# Minibinder design against CutA

The target is the divalent-cation tolerance protein CutA from Candidatus Nitrosacidococcus.

Target sequence: MVINNKSYQLVLSTYPDSETAKKTAISLVNAQYAACVNVIPKLISIYKWQEKIKYEEECLLLVKSRSDYYSLVEEMIRTQHPYDLPEIIAVPIEVGLNGYLAWIDKALSQ

Starting binder sequence: DQIFQNARIAARALQREVRAHARSEALAEGEKLFRGYDENPPKTIAELQRFFSELLAVLQGDPRLHKYAVLAEHPLRMLAKQ

The predicted pose of the binder on its target:
Amino acid sequence: MVINNKSYQLVLSTYPDSETAKKTAISLVNAQYAACVNVIPKLISIYKWQEKIKYEEECLLLVKSRSDYYSLVEEMIRTQHPYDLPEIIAVPIEVGLNGYLAWIDKALSQ
Amino acid sequence: DQIFQNARIAARALQREVRAHARSEALAEGEKLFRGYDENPPKTIAELQRFFSELLAVLQGDPRLHKYAVLAEHPLRMLAKQ
Repeated sequence: MVINNKSYQLVLSTYPDSETAKKTAISLVNAQYAACVNVIPKLISIYKWQEKIKYEEECLLLVKSRSDYYSLVEEMIRTQHPYDLPEIIAVPIEVGLNGYLAWIDKALSQ
Repeated sequence: DQIFQNARIAARALQREVRAHARSEALAEGEKLFRGYDENPPKTIAELQRFFSELLAVLQGDPRLHKYAVLAEHPLRMLAKQ
């Protein structure tokens, strides 16, 4: 029985503005740490801080990659991110169109 | 230069993983390769290739570390394109 350790992965990170998000997105693709990065230009972050509800307009970075590349993706984001403690989380892609997933592999290995 | 910046990214990612799993002889050997890195990082393509090749040998020498091999293999592949 073959155990496949490769899983496709979506990494999410929030950015304060689209300019910084786009810079990181370009860096990730150019370095071949990600096959594709979406920049979603507007979301509203709502959270409690010091007993107050805070509202922030931010951008969402959506990184399509693989789990074995996560540390490269994380470090690129940490290095370029304007926050001291950026949100960086990953979810496994449970299933996807086989041709699209194969394209992710090709993009990462070229 | 982007090639050197990307190599530094990979080295930091790998250093963090090595430290997170420190306690084996193979990990101790990997940690030695980062000694003095902050003060005198590799400065040439050849130095980077040697650095990542030595790290790859450490990662491949311990089955528990095989999953991190891409962190050295990828920068070596990118450097070979130069």

All structures and binding outcomes here are computed predictions; none has been measured.

## Candidate 1

Mutations p.Leu71Asn and p.Lys81Glu alter helix 4 of the starting binder, the first reference. Binder Leu71 packs against target Ser71 and Leu72, while Lys81 hydrogen-bonds to target Gln32 and the backbone of Gln110.

If the binder takes on both, its predicted engagement with the target is impaired, and the reference stands. No reliable complex emerges. Asparagine probably suits a leucine neighbour poorly, and glutamate cannot donate lysine's hydrogen bonds.

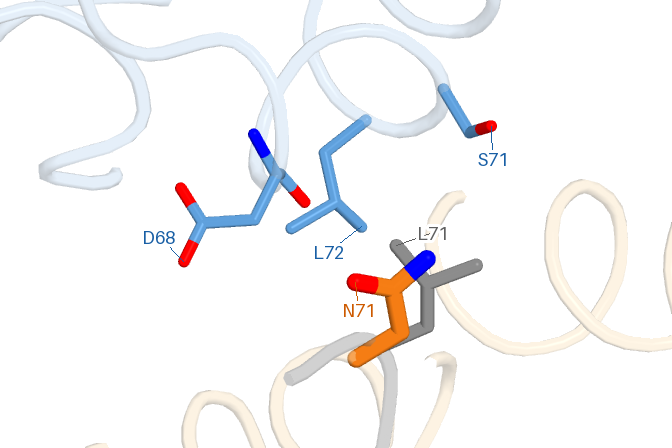
Close-up of p.Leu71Asn by target Asp68, Ser71 and Leu72, with the old side chain gray, the new one orange and target residues blue. Only one of the repeated predictions is pictured each time, with dashes for its possible hydrogen bonds; a bond that most other predictions lack is treated as absent in the text.

## Candidate 2

Here p.His74Trp accompanies p.Lys81His, which again replaces the lysine bonded to target Gln32 and Gln110. Binder His74 hydrogen-bonds to the backbone of target Ala31 and nestles against Gln32, Tyr33 and Tyr69.

This pair within the binding region is predicted to disfavor binding and is dropped. The binder's placement becomes uncertain. Tryptophan may overfill histidine's space, and histidine may lack lysine's reach.

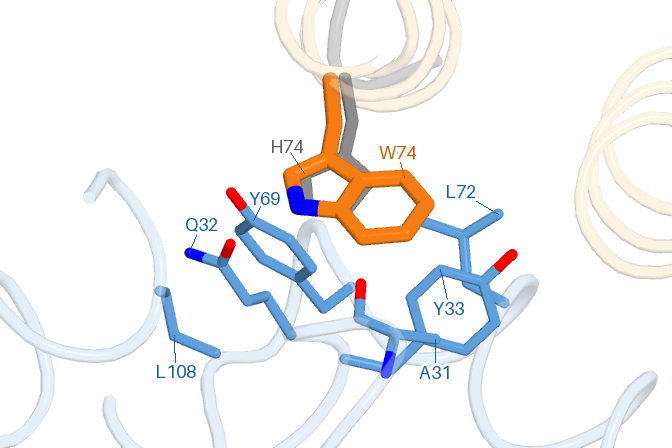
p.His74Trp laid onto the reference pose, by target Ala31, Gln32, Tyr33 and Tyr69.

## Candidate 3

Mutations p.Gln2His and p.Glu17Ser fall in binder helix 1. Gln2 has no lasting target contact, and Glu17 hydrogen-bonds to target Ser71.

The model says the interface remains about as strong, so the reference is unchanged. His2 stays clear of the target, Ser17 keeps the bond to Ser71, and binder His74 gains one to target Tyr69. A hydroxyl can apparently stand in for the carboxylate.

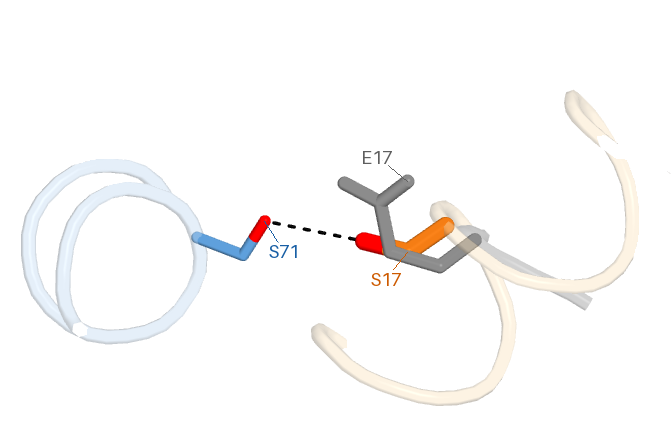
p.Glu17Ser beside target Ser71.

## Candidate 4

Next come p.Arg77Ser and p.Lys81Arg in helix 4. Binder Arg77 hydrogen-bonds to target Tyr69 and the backbone of Leu108, near Lys81's bonds to Gln32 and Gln110.

The predicted consequence is that binding worsens, and neither is kept. The model finds no convincing docking. Serine is probably too short to replace arginine's bonds, although the bulkier tip at position 81 could also contribute.

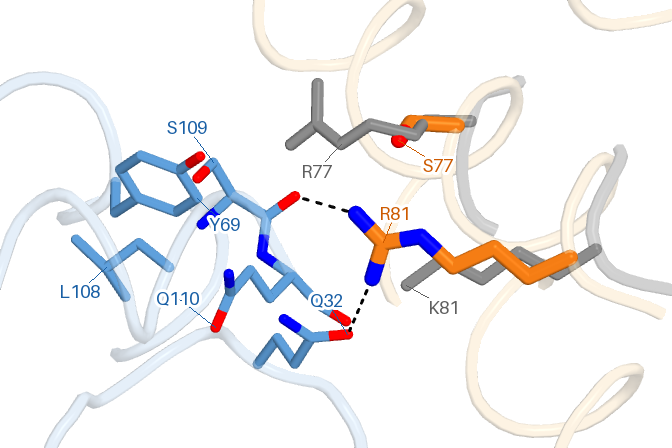
p.Lys81Arg and p.Arg77Ser by target Gln32, Tyr69, Leu108 and Gln110.

## Candidate 5

This candidate combines p.Ile9Leu with p.Leu71Lys. Binder Ile9, in helix 1, rests against target Tyr33, Glu75, Met76 and Thr79; Leu71 meets target Ser71 and Leu72.

The mutations leave the binder's predicted hold looser than that of the reference, which stays. No dependable pose is found. Lysine likely brings an unwelcome charge to nonpolar packing, and leucine's different branching may fit less well at position 9.

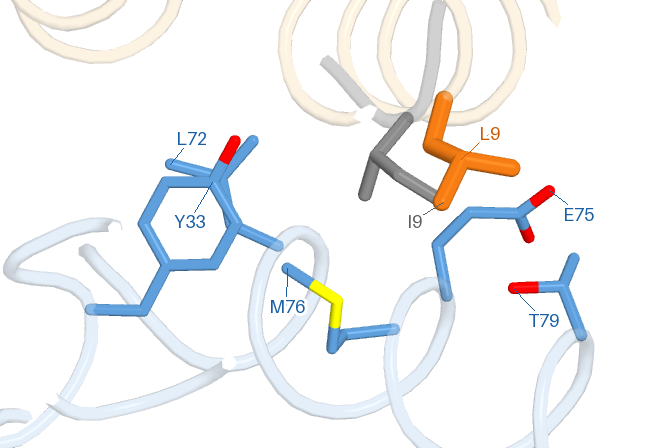
p.Ile9Leu by target Tyr33, Glu75, Met76 and Thr79.

## Candidate 6

Mutations p.Asn6Arg and p.Ala13Lys lengthen side chains on helix 1. Binder Asn6 makes a backbone hydrogen bond with target Tyr33, and Ala13 sits against target Ser71, Leu72 and Glu75.

With both, engagement is expected to be impaired, and they are set aside. The complex is no longer well defined. Lysine might complement Glu75 in charge, but a space that fits alanine probably cannot hold it.

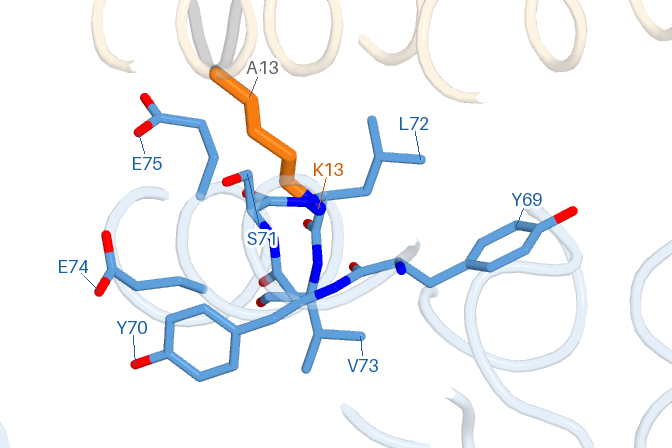
p.Ala13Lys laid onto the reference pose, by target Ser71, Leu72 and Glu75.

## Candidate 7

Both p.Glu17Leu and p.Leu71Tyr change neighbours of target Ser71. Binder Glu17 hydrogen-bonds to it, while binder Leu71 packs against it and Leu72.

In the prediction, these interface mutations disfavor binding, so the reference remains. The binder has no settled position. Leucine cannot make the hydrogen bond that glutamate and serine both supply, and tyrosine may be too large at position 71.

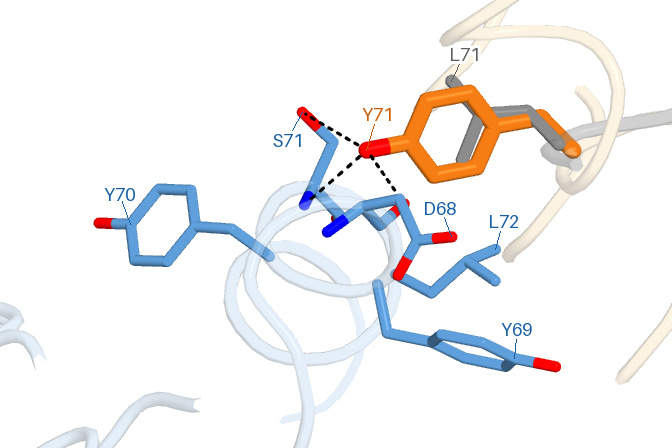
p.Leu71Tyr by target Asp68, Tyr69, Ser71 and Leu72.

## Candidate 8

This candidate carries p.Ala10Pro in helix 1 and p.Met78Phe in helix 4. Binder Ala10 only grazes target Tyr33 and Leu72, and Met78 leans on target Gln32.

The model says the interface holds at about the same strength, and the pair is not adopted. Pro10 grazes the same residues, while Phe78 makes no consistent contact. The hydrogen bonds from binder Asn6 to target Tyr33 and from Lys81 to Gln32 disappear. These contacts appear dispensable, and proline is tolerated despite its tendency to disturb helices.

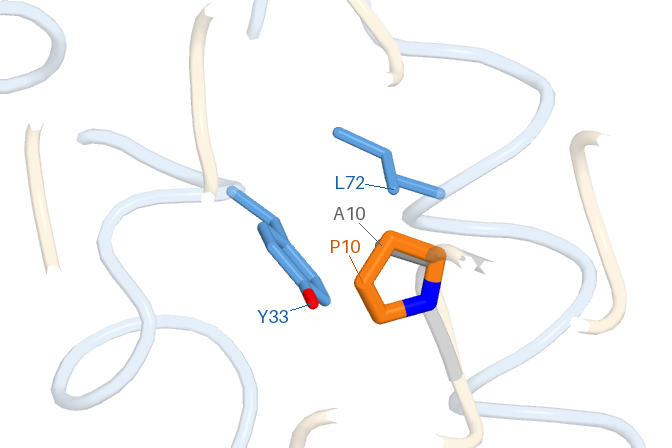
p.Ala10Pro by target Tyr33 and Leu72.

## Candidate 9

Mutations p.Glu31Met and p.Lys32Arg sit in binder helix 2, where neither original residue makes regular contact with the target.

The computed result is that binding improves greatly, and this candidate becomes the reference. Neither new side chain engages the target, so contacts do not explain the gain. Methionine or arginine might steady the binder's own fold.

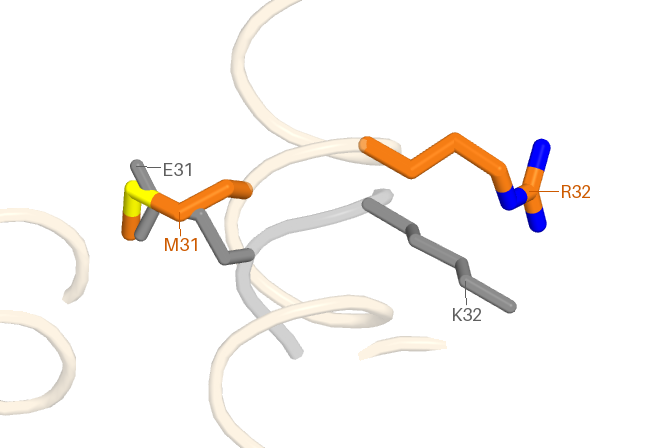
p.Glu31Met and p.Lys32Arg, with no target residue near enough to draw.

## Candidate 10

Mutations p.Arg12Leu and p.Arg16Tyr remove positive charges from helix 1. In the new reference, binder Arg12 packs against target Glu75, and Arg16 forms salt bridges with Glu74 and Glu75, close to the like-charged target Arg78.

The changes leave the predicted hold far looser and are discarded. Leu12 and Tyr16 both touch Glu75, but the salt bridges vanish and binder Ala13 loses contact with target Leu72. Neutral packing seems a poor substitute for charge pairing on this acidic patch.

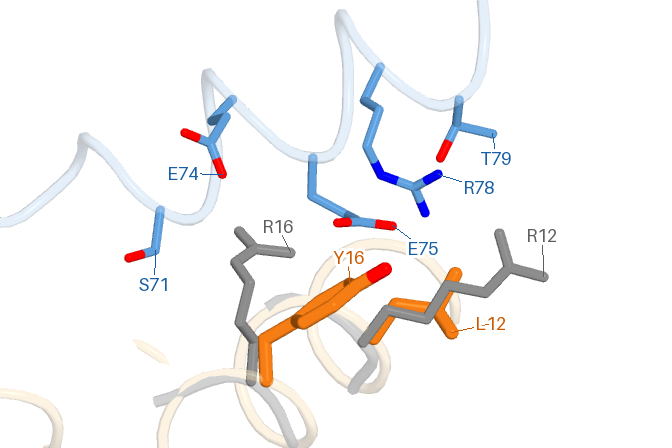
p.Arg16Tyr and p.Arg12Leu by target Glu74, Glu75 and Arg78.

## Candidate 11

Here p.Ala13Leu joins p.Arg16Phe. Binder Ala13 lies against target Ser71, Leu72 and Glu75, one helical turn from Arg16 and its salt bridges to Glu74 and Glu75.

If the binder takes on these mutations, its predicted engagement is severely impaired, so the reference stays. No trustworthy pose results. Leucine probably crowds the target helix, while phenylalanine offers the glutamates no countercharge.

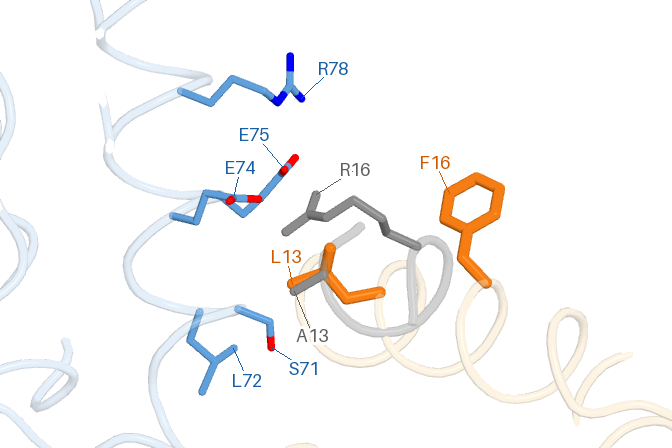
p.Ala13Leu and p.Arg16Phe by target Ser71, Leu72, Glu74 and Glu75.

## Candidate 12

Mutations p.Ala13Ile and p.Val70Tyr enlarge residues on helices 1 and 4. Binder Ala13 faces target Ser71, Leu72 and Glu75, and Val70 packs against target Asp68 and Tyr69.

This interface pair is predicted to disfavor binding strongly and is not retained. The docking is uncertain. Either larger side chain could prevent the helices from seating closely.

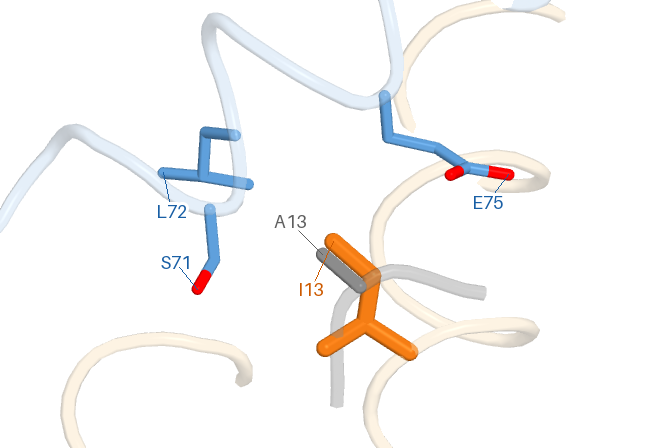
p.Ala13Ile by target Ser71, Leu72 and Glu75.

## Candidate 13

Mutations p.Lys67Leu and p.Met78Asn both lie in helix 4. Binder Lys67 has no persistent target contact, whereas Met78 rests on target Gln32.

The model says the interface weakens greatly, and the reference is kept. Leu67 remains out of contact, and Asn78 only brushes target Ala31 and Gln32. Candidate 8 gives up the Gln32 packing without evident cost, so that loss is an incomplete explanation. Asparagine's low helix propensity or the change at position 67 may matter.

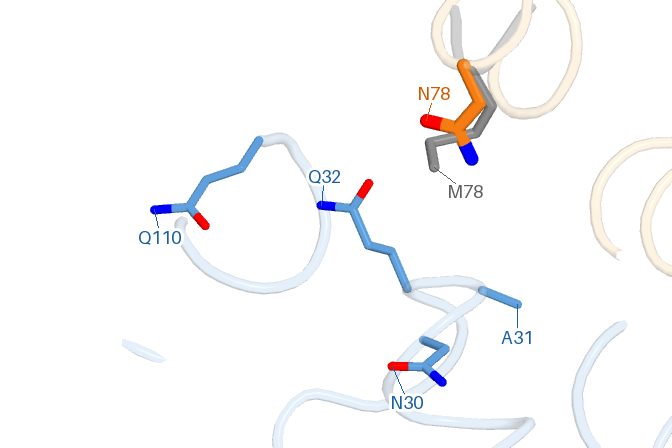
p.Met78Asn by target Asn30, Ala31, Gln32 and Gln110.

## Candidate 14

This candidate pairs p.Ala13Phe with p.Lys67Pro. Binder Ala13 is tucked against target Ser71, Leu72 and Glu75, while Lys67 stays off the interface.

The predicted consequence is much worse binding, and both are dropped. The model cannot place the binder with confidence. Another oversized residue at position 13 is a plausible cause, though proline could also distort helix 4.

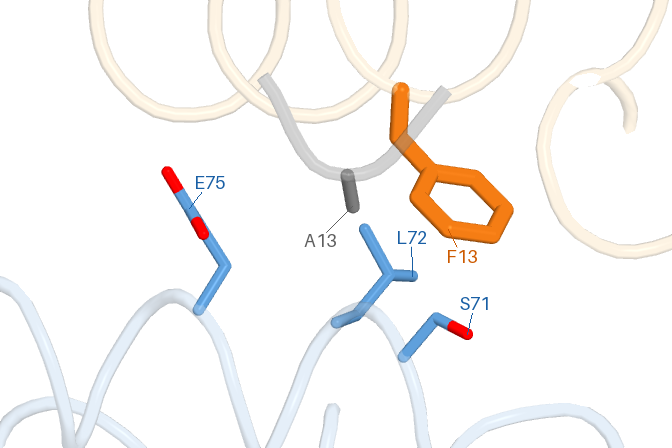
p.Ala13Phe by target Ser71, Leu72 and Glu75.

## Candidate 15

Mutation p.Met31Glu restores the starting residue in binder helix 2, alongside p.Leu55Ile in helix 3. Neither Met31 nor Leu55 holds a target contact.

The pair leaves the modelled hold far looser than that of the reference, which remains in place. The new residues also lie off the interface, yet contacts shift elsewhere. Binder Arg12 gains a salt bridge to target Glu75, Arg77 trades its Tyr69 hydrogen bond for packing on Ser109, and Ile9 loses Tyr33. The result fits a role for Met31 in candidate 9, but p.Leu55Ile could itself be responsible.

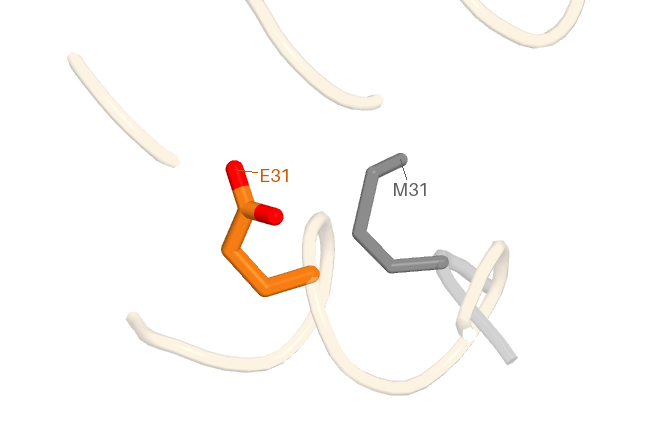
p.Met31Glu, with no target residue within drawing range.

## Candidate 16

Mutations p.Arg19Glu in helix 1 and p.Tyr68Phe in helix 4 reverse a charge and remove a hydroxyl. Neither original binder residue steadily touches the target.

With both, predicted engagement is enhanced, and this candidate becomes the reference. Glu19 and Phe68 also lack stable target contacts, so the gain has no direct explanation at the interface. Better charge balance or packing within the binder is possible.

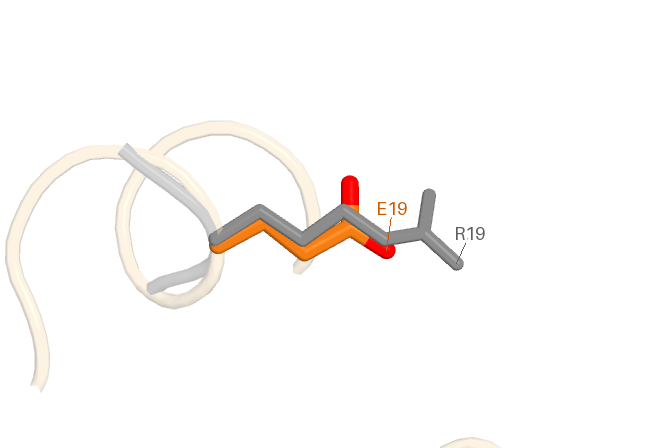
p.Arg19Glu, with no target residue close enough to show.

## Candidate 17

Here p.Ala10Phe comes with p.His74Thr. Binder Ala10 lightly touches target Tyr33 and Leu72. His74 now hydrogen-bonds to target Tyr69 and the Ala31 backbone, and packs among Gln32, Tyr33, Tyr69 and Leu72.

These mutations in the binding region are predicted to disfavor binding heavily and are not carried forward. No credible complex forms. Threonine, like tryptophan earlier, probably cannot reproduce histidine's fit and bonding, and phenylalanine may crowd position 10.

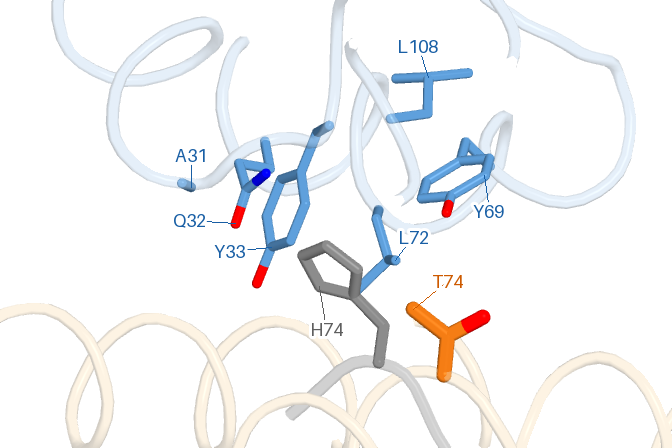
p.His74Thr by target Ala31, Gln32, Tyr33, Tyr69 and Leu72.

## Candidate 18

Mutations p.Ser24Pro and p.Ala26Ser alter binder helix 2, at residues with no sustained target contact.

The model says the interface strengthens, and this candidate becomes the reference. Pro24 and Ser26 stay away from the target, so contacts again offer no explanation. Proline might stiffen this stretch of the binder.

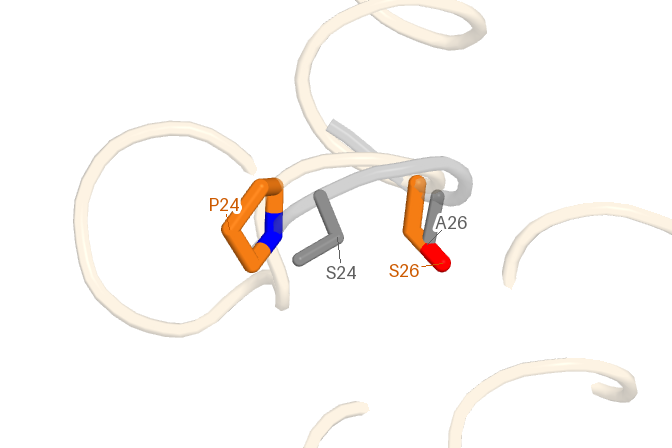
p.Ser24Pro and p.Ala26Ser, with no target residue near enough to appear.

## The best design

Candidate 18 is best overall, with a confidently modelled interface and much better predicted binding than the starting binder. It carries p.Arg19Glu, p.Ser24Pro, p.Ala26Ser, p.Glu31Met, p.Lys32Arg and p.Tyr68Phe.

Final sequence: DQIFQNARIAARALQREVEAHARPESLAEGMRLFRGYDENPPKTIAELQRFFSELLAVLQGDPRLHKFAVLAEHPLRMLAKQ

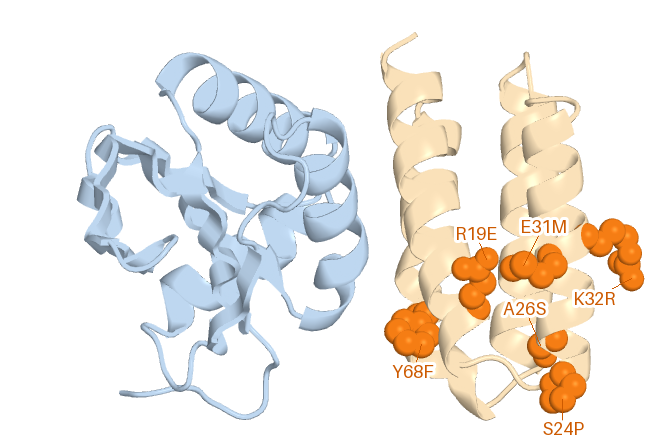
The final complex, with the target pale blue, the binder pale orange and side chains that differ from the start as orange spheres.

## What CutA wants from a binder

The predictions favor keeping the starting contact residues on helices 1 and 4. Because mutations come in pairs, preferences at single positions are inferences.

On binder helix 1, they favor hydrophobic Ile9 against target Tyr33 and Met76, a small Ala13 against Ser71 and Leu72, and positive Arg16 opposite Glu74 and Glu75, with Arg12 alongside. Position 17 suits a hydrogen-bonding partner for target Ser71, either glutamate or serine.

On helix 4, they favor compact Val70 against target Asp68 and Tyr69, and aliphatic Leu71 against Leu72. His74 supplies a modest ring that both packs and hydrogen-bonds between target Ala31 and Tyr69. Long donors, Arg77 and Lys81, reach target Tyr69, Gln32 and the Gln110 backbone.

The predictions argue against bulk at binder position 13, aromatics at 16, polar or aromatic replacements at 71, and much larger or smaller residues at 74. Every predicted gain comes from residues without steady target contacts, which suggests preserving the binding face and refining the helices that support it.